Scientist: The target is a bacterial arsenate reductase family protein: MDFYHYPKCGTCRKASRWLQEHSIEVKAIDIVQDPPSKNRLKDYHERSGRELKAFFNTSGQSYRQGGFKDKLATMSNAQMLEALANDGKLIKRPLLDTGERVFVGFREEDYEALR

The starting design is a 94-residue minibinder: GAVAELRAQLRNLIRQRTTLRQELTTGQRIARATRGEKTELANDAQQAVHNAKANRPETTRLIRETQRALRRGATGAEAREVLRTIQRSQRAMP

What is the site like?

Colleague: It is rich in positive side chains. One part includes the target's Lys8 through Thr11, Arg13 and Lys14. Another brings together its Arg50, Lys92 and Phe106 through Glu108, and a third its Ser59, Gln61, Arg64, Gln65 and Lys89. All the structures and outcomes we discuss are computed predictions, and none comes from an experiment. Each candidate is made from the incumbent, the best design so far, and compared with it.

Scientist: In the binder's first helix, Glu23 forms a salt bridge with the target's Arg64. What does proline in its place do?

Colleague: That is a predicted loss, and the binder has no reliable placement on the target. Proline removes the charge and tends to disrupt helices, so either effect could be responsible.

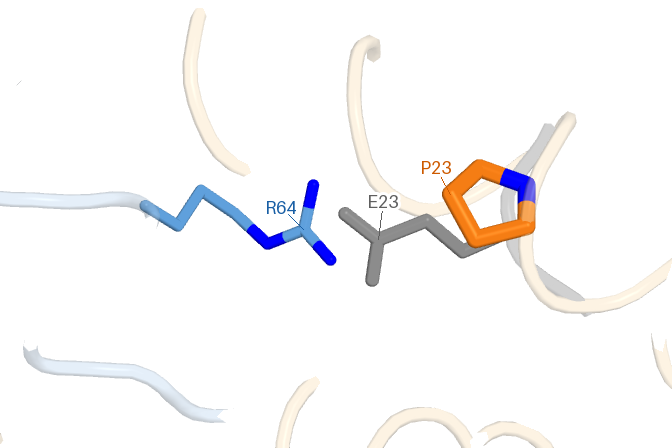
Proline in place of Glu23 near the target's Arg64, with the old side chain gray, the new one orange and target residues blue. In every panel, a dashed line is a polar contact in that particular model; a bond that most other predictions lack is treated as absent in the text.

Scientist: Met93, in the binder's tail, rests against the target's Gln61 and hydrogen-bonds through its backbone to the target's Lys89. What about asparagine there?

Colleague: It is a far poorer predicted binder, with no trustworthy bound structure. A short polar side chain probably cannot replace methionine's packing.

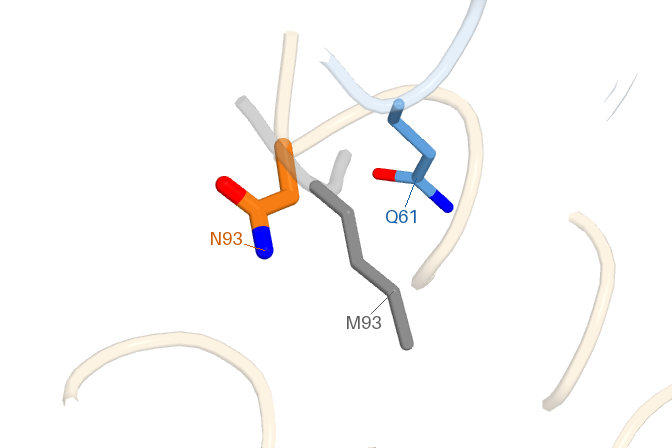
Asparagine in place of Met93, beside the target's Gln61.

Scientist: And leucine in place of Gln47, which hydrogen-bonds from the binder's second helix to the backbone of the target's Gly10?

Colleague: A predicted loss. Leucine only grazes the target's Cys9, Thr11, Asn57 and Ser59. Its side chain cannot hydrogen-bond, which suggests this spot needs a polar partner.

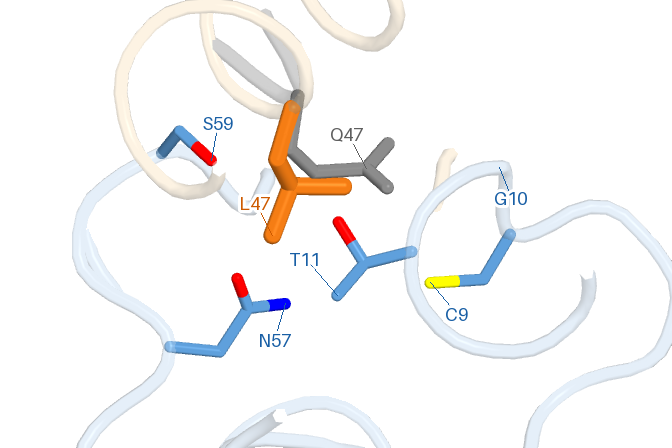
Leucine in place of Gln47, among the target's Cys9, Gly10, Thr11, Asn57 and Ser59.

Scientist: Gln90, in the binder's third helix, hydrogen-bonds to the target's Gln61. Suppose phenylalanine takes its place.

Colleague: Predicted binding is about level, so the mutation is not kept. The ring lies against the target's Gln61 and Gln65, and the residue's backbone bonds to the target's Lys89. These contacts may offset the lost bond.

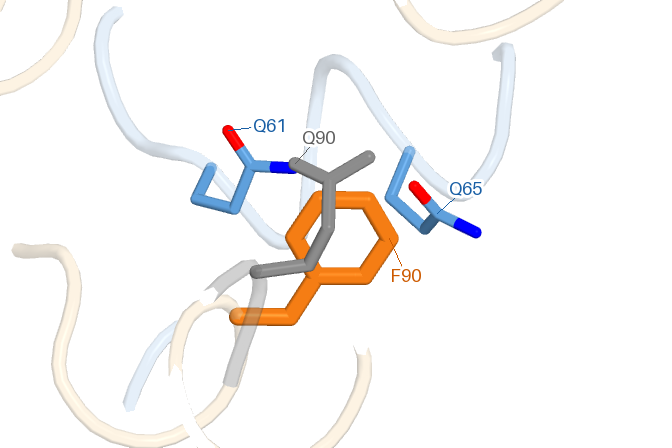
Phenylalanine in place of Gln90, with the target's Gln61 and Gln65.

Scientist: What about aspartate in place of the binder's Asn43? From the second helix, it touches the target's Thr11 and hydrogen-bonds to its Lys14 and Phe106 backbone.

Colleague: The predicted loss is large, and the binder's position becomes uncertain. Aspartate has a similar shape but lacks the amide's hydrogen-bond donor, which the target's backbone may require.

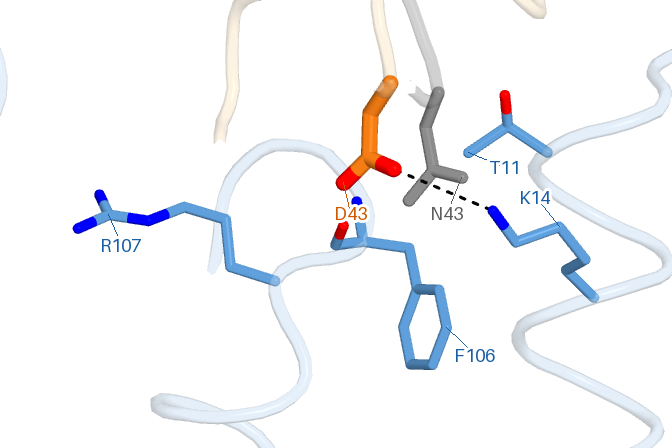
Aspartate in place of Asn43, with the target's Thr11, Lys14, Phe106 and Arg107.

Scientist: Next door, the binder's Asp44 makes a salt bridge with the target's Lys92. How does glutamate fare in its place?

Colleague: This candidate is a poorer predicted binder, without a dependable pose. The charge is unchanged, so the extra length is the likely problem.

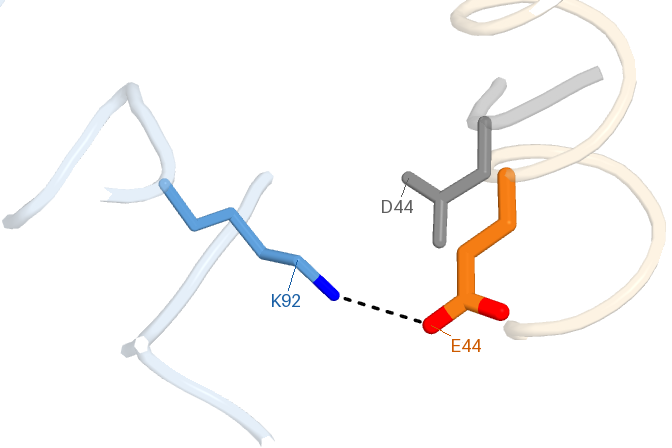
Glutamate in place of Asp44, near the target's Lys92.

Scientist: Return to the binder's Met93, which contacts the target's Gln61 and Lys89. What does glutamate do there?

Colleague: It brings a predicted loss and leaves the complex unresolved. As with asparagine, a polar group seems a weak substitute for methionine's flexible hydrophobic chain.

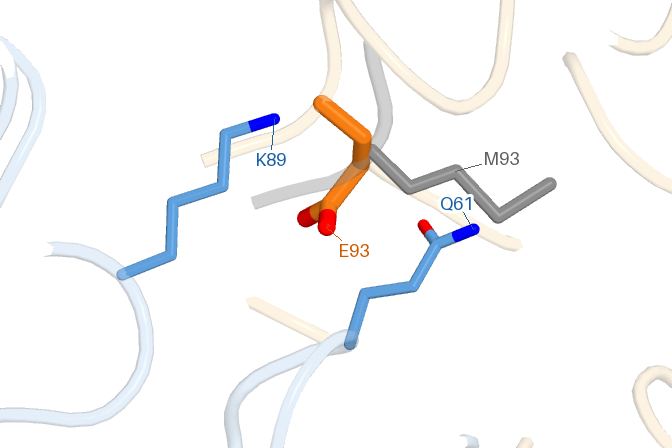
Glutamate in place of Met93, with the target's Gln61 and Lys89.

Scientist: One candidate combines glutamate in place of Asp44, aspartate in place of His50, and serines in place of Gln90 and Arg91. On the target, the originals respectively pair with Lys92, brush Lys8, hydrogen-bond to Gln61 and make a backbone bond to Lys89.

Colleague: That is a much poorer predicted binder, with no clear way of docking. Glutamate at 44 is unfavorable alone and may contribute, but the other mutations' shares cannot be separated.

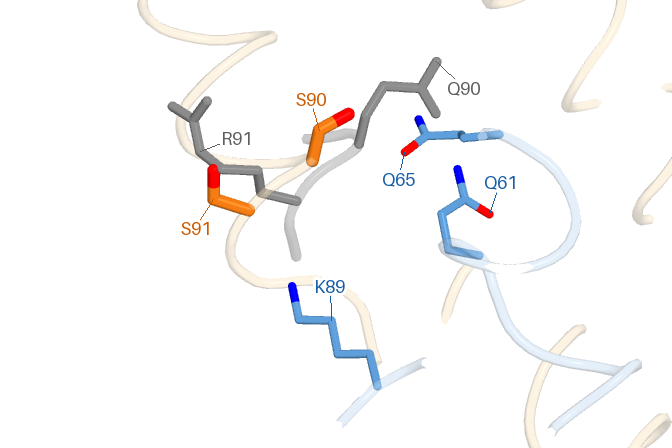
Serines in place of Gln90 and Arg91, with the target's Gln61, Gln65 and Lys89.

Scientist: Asn55, in the binder's second helix, only just reaches the target's Gln61 and Arg64. What if glutamine replaces it?

Colleague: The prediction hardly moves, and the incumbent stays. Gln55 hydrogen-bonds to the target's Arg64, but the binder's Gln90 loses its bond to the target's Gln61, perhaps an even trade.

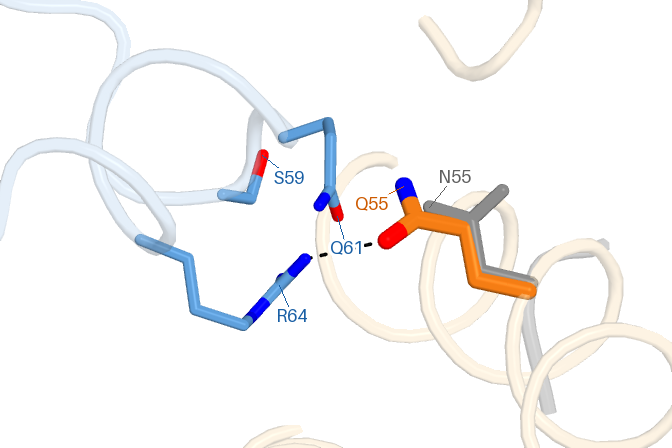
Glutamine in place of Asn55, with the target's Ser59, Gln61 and Arg64.

Scientist: Now take threonine in place of Gln16, tryptophans in place of Glu40 and Gln47, and isoleucine in place of Gln90. The binder's Gln16, in the first helix, and Gln90 hydrogen-bond to the target's Gln61, and Gln47 to the target's Gly10. Glu40, in the second helix, forms salt bridges with the target's Arg50 and Lys92 and leans on its Arg107.

Colleague: Together they give a large predicted loss and no credible pose. Trading salt bridges and hydrogen bonds for bulk is a plausible cause, though no single mutation can be blamed.

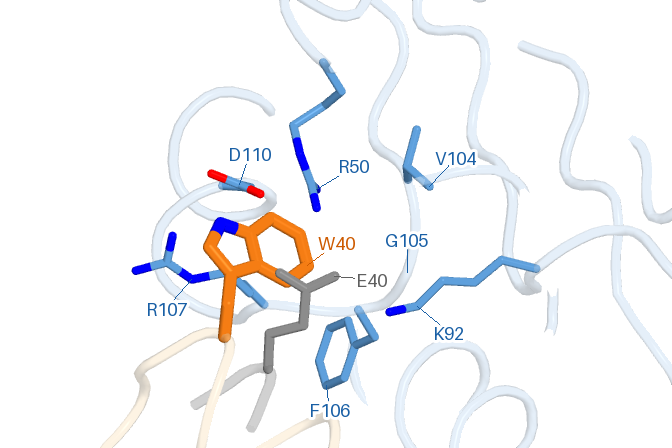
Tryptophan in place of Glu40, with target residues including Arg50, Lys92 and Arg107.

Scientist: And lysine in place of the binder's Arg91, whose backbone bonds from the third helix to the target's Lys89?

Colleague: Predicted binding is essentially unchanged, so arginine stays. The bond persists, presumably because a backbone contact depends little on which long, positive side chain is attached.

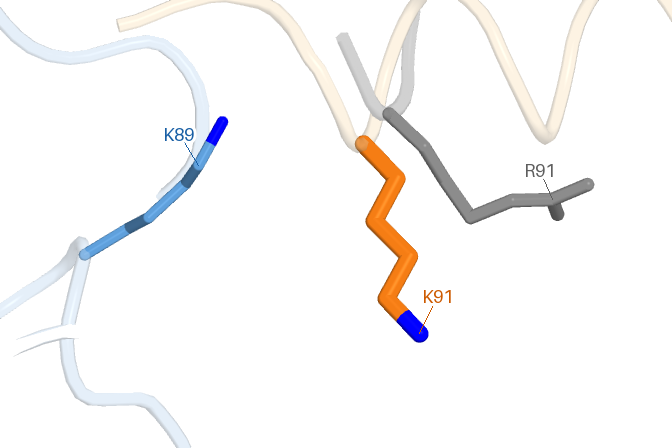
Lysine in place of Arg91, beside the target's Lys89.

Scientist: What about glutamate in place of the binder's Gln47, the residue bonded to the backbone of the target's Gly10?

Colleague: That is a predicted gain, and this candidate becomes the incumbent. Glu47 sits against the target's Cys9 and hydrogen-bonds to the backbone of its Gly10 and Thr11. Backbone NH groups often cradle anions, which could explain why a carboxylate does better here than glutamine, and leucine worse.

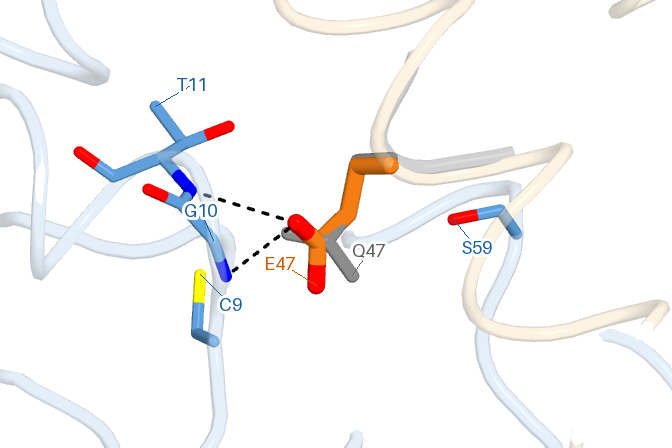
Glutamate in place of Gln47, with the target's Cys9, Gly10, Thr11 and Ser59.

Scientist: Consider arginine in place of Thr18, lysine in place of His50, alanine in place of Glu58 and phenylalanine in place of Gln90. Thr18 and Glu58, in the binder's first and second helices, make no lasting target contact. His50 skims the target's Lys8, while Gln90 bonds to the target's Gln61 and now touches its Gln65.

Colleague: It is a better predicted binder, and all four mutations carry forward. Arg18 and Ala58 still have no stable contact. Lys50 hydrogen-bonds to the backbone of the target's Lys8 but lies near the target's like-charged Arg13. Phe90 packs against the target's Gln61 and Gln65, with a backbone bond to its Lys89. Phenylalanine alone is neutral in the starting design, so the source of the gain is unclear.

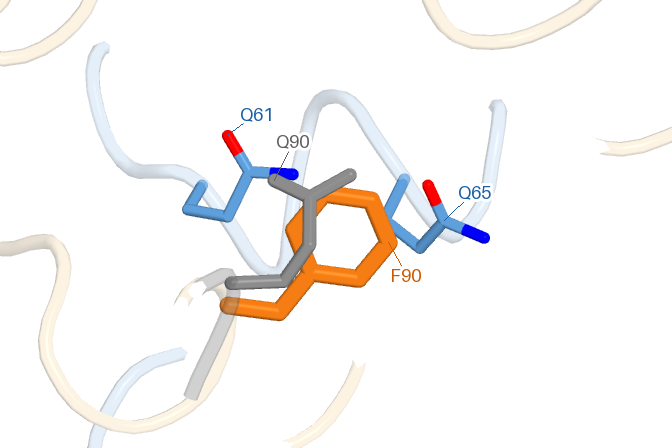
Phenylalanine in place of Gln90, alongside the target's Gln61 and Gln65.

Scientist: What happens with glutamate in place of that second-helix Lys50, which bonds to the target's Lys8 and neighbors its Arg13?

Colleague: A predicted gain makes this the new incumbent. Glu50 forms a salt bridge with the target's Arg13 and hydrogen-bonds to its Gly10 backbone. Turning repulsion into attraction is the likely reason.

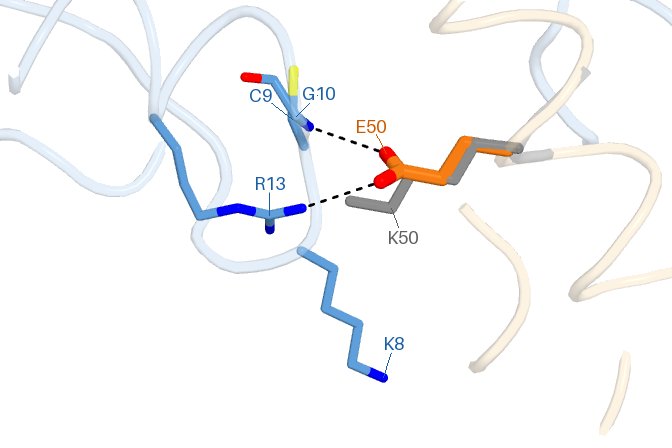
Glutamate in place of Lys50, with the target's Lys8, Cys9, Gly10 and Arg13.

Scientist: Another candidate has arginine in place of Gln16, tyrosines in place of Glu40 and Glu47, and proline in place of Glu50. Gln16 now contacts the target's Gln61, Arg64 and Gln65. Glu40 meets the target's Arg50, Lys92 and Arg107, Glu47 its Cys9 and Thr11, and Glu50 its Gly10 and Arg13.

Colleague: It is a far poorer predicted binder and cannot be placed with confidence. Removing three acids from a positive site while putting proline in a helix probably explains it, though the effects are entangled.

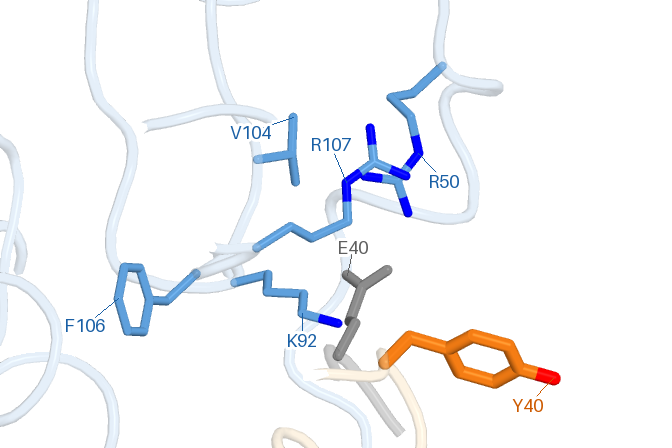
Tyrosine in place of Glu40, overlaid on the earlier design's pose, with target residues including Arg50, Lys92 and Arg107.

Scientist: How about tyrosine in place of the binder's Glu23, the salt-bridge partner of the target's Arg64?

Colleague: The result is a large predicted loss. Tyrosine hydrogen-bonds to the backbone of the target's Thr58 and rests on its Ser59, and the binder's Glu40 gains a salt bridge with the target's Arg107. These apparently do not compensate. Since proline also loses here, the charge pair with Arg64 seems important.

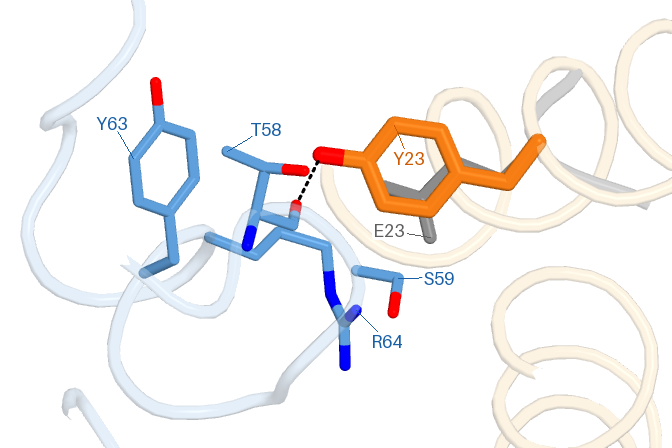
Tyrosine in place of Glu23, with the target's Thr58, Ser59, Tyr63 and Arg64.

Scientist: Take aspartate in place of Glu47, with leucines in place of Lys38, Ala48 and Phe90. Lys38, in a binder loop, lies against the target's Glu108. Glu47 contacts the target's Cys9 and Thr11, Ala48 grazes its Ser59, and Phe90 meets its Gln61, Gln65 and Lys89.

Colleague: That gives a large predicted loss, with no reliable bound arrangement. Aspartate may be too short and Leu48 too bulky, but neither is examined alone.

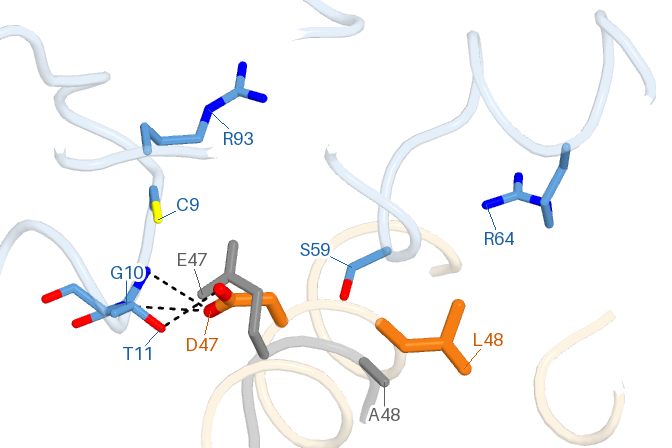
Aspartate in place of Glu47 and leucine in place of Ala48, with target residues including Cys9, Thr11 and Ser59.

Scientist: Leu20, in the binder's first helix, presses against the target's Arg64. What does phenylalanine do in its place?

Colleague: It makes a much poorer predicted binder. The ring still touches Arg64, but the binder's Asn12 loses a hydrogen bond to the target's Gln65. The larger side chain may shift the helix, although the contacts do not explain so large a loss.

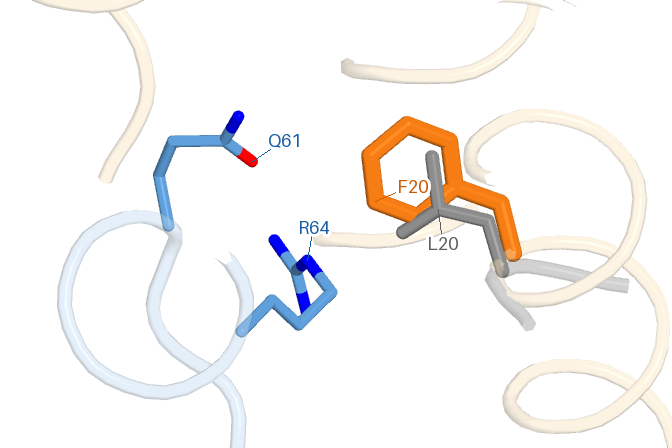
Phenylalanine in place of Leu20, with the target's Gln61 and Arg64.

Scientist: And histidine in place of the binder's Phe90, which lies against the target's Gln61 and Gln65 and has a backbone bond to its Lys89?

Colleague: That is a predicted loss. His90 keeps the backbone bond, and both touches and hydrogen-bonds to the target's Gln65, but no longer packs against its Gln61. The binder's Asn12 and Gln16 also lose their bonds to Gln65, so the new bond may come at their expense.

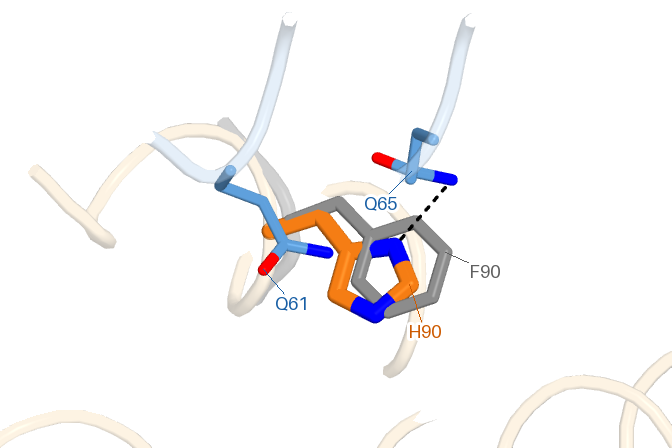
Histidine in place of Phe90, with the target's Gln61 and Gln65.

Scientist: Which design is best overall?

Colleague: The incumbent, a far better predicted binder than the start, with a confidently modelled interface: GAVAELRAQLRNLIRQRRTLRQELTTGQRIARATRGEKTELANDAQEAVENAKANRPATTRLIRETQRALRRGATGAEAREVLRTIQRSFRAMP

It carries arginine in place of Thr18, glutamates in place of Gln47 and His50, alanine in place of Glu58 and phenylalanine in place of Gln90.

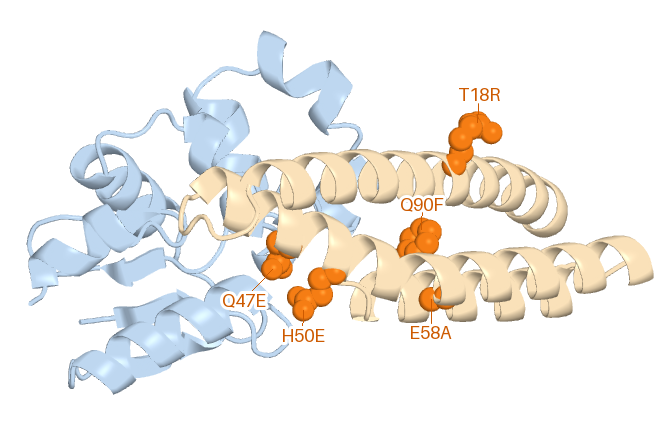
The final complex, with the target pale blue, the binder pale orange and side chains that differ from the start as orange spheres.

Scientist: So what does this target want from a binder?

Colleague: The predictions favor well-placed acids. The clearest cases are the binder's Glu47, against the target's Cys9 and Thr11, and Glu50, paired with the target's Arg13, since each brings a predicted gain alone. They also favor keeping the binder's Glu23 for the target's Arg64, and the short Asp44 for the target's Lys92. The binder's Glu40 bridges the target's Arg50 and Lys92, though it is only ever changed alongside other residues.

Negative charge is not favored everywhere. On the binder, position 43 prefers asparagine's amide to aspartate, and position 93 prefers methionine to asparagine or glutamate. Leucine suits position 20 better than phenylalanine, while phenylalanine suits position 90 better than histidine. Position 91 binds through its backbone and tolerates lysine. The binder's Asn12, Gln16, Gln46 and Asn51 supply further modelled hydrogen bonds, whose separate value is untested.

The predictions argue against replacing interface acids with aromatics or proline, and against leaving a positive charge beside the target's Arg13. They also caution against judging a mutation by its new contacts alone, because those it displaces may matter more.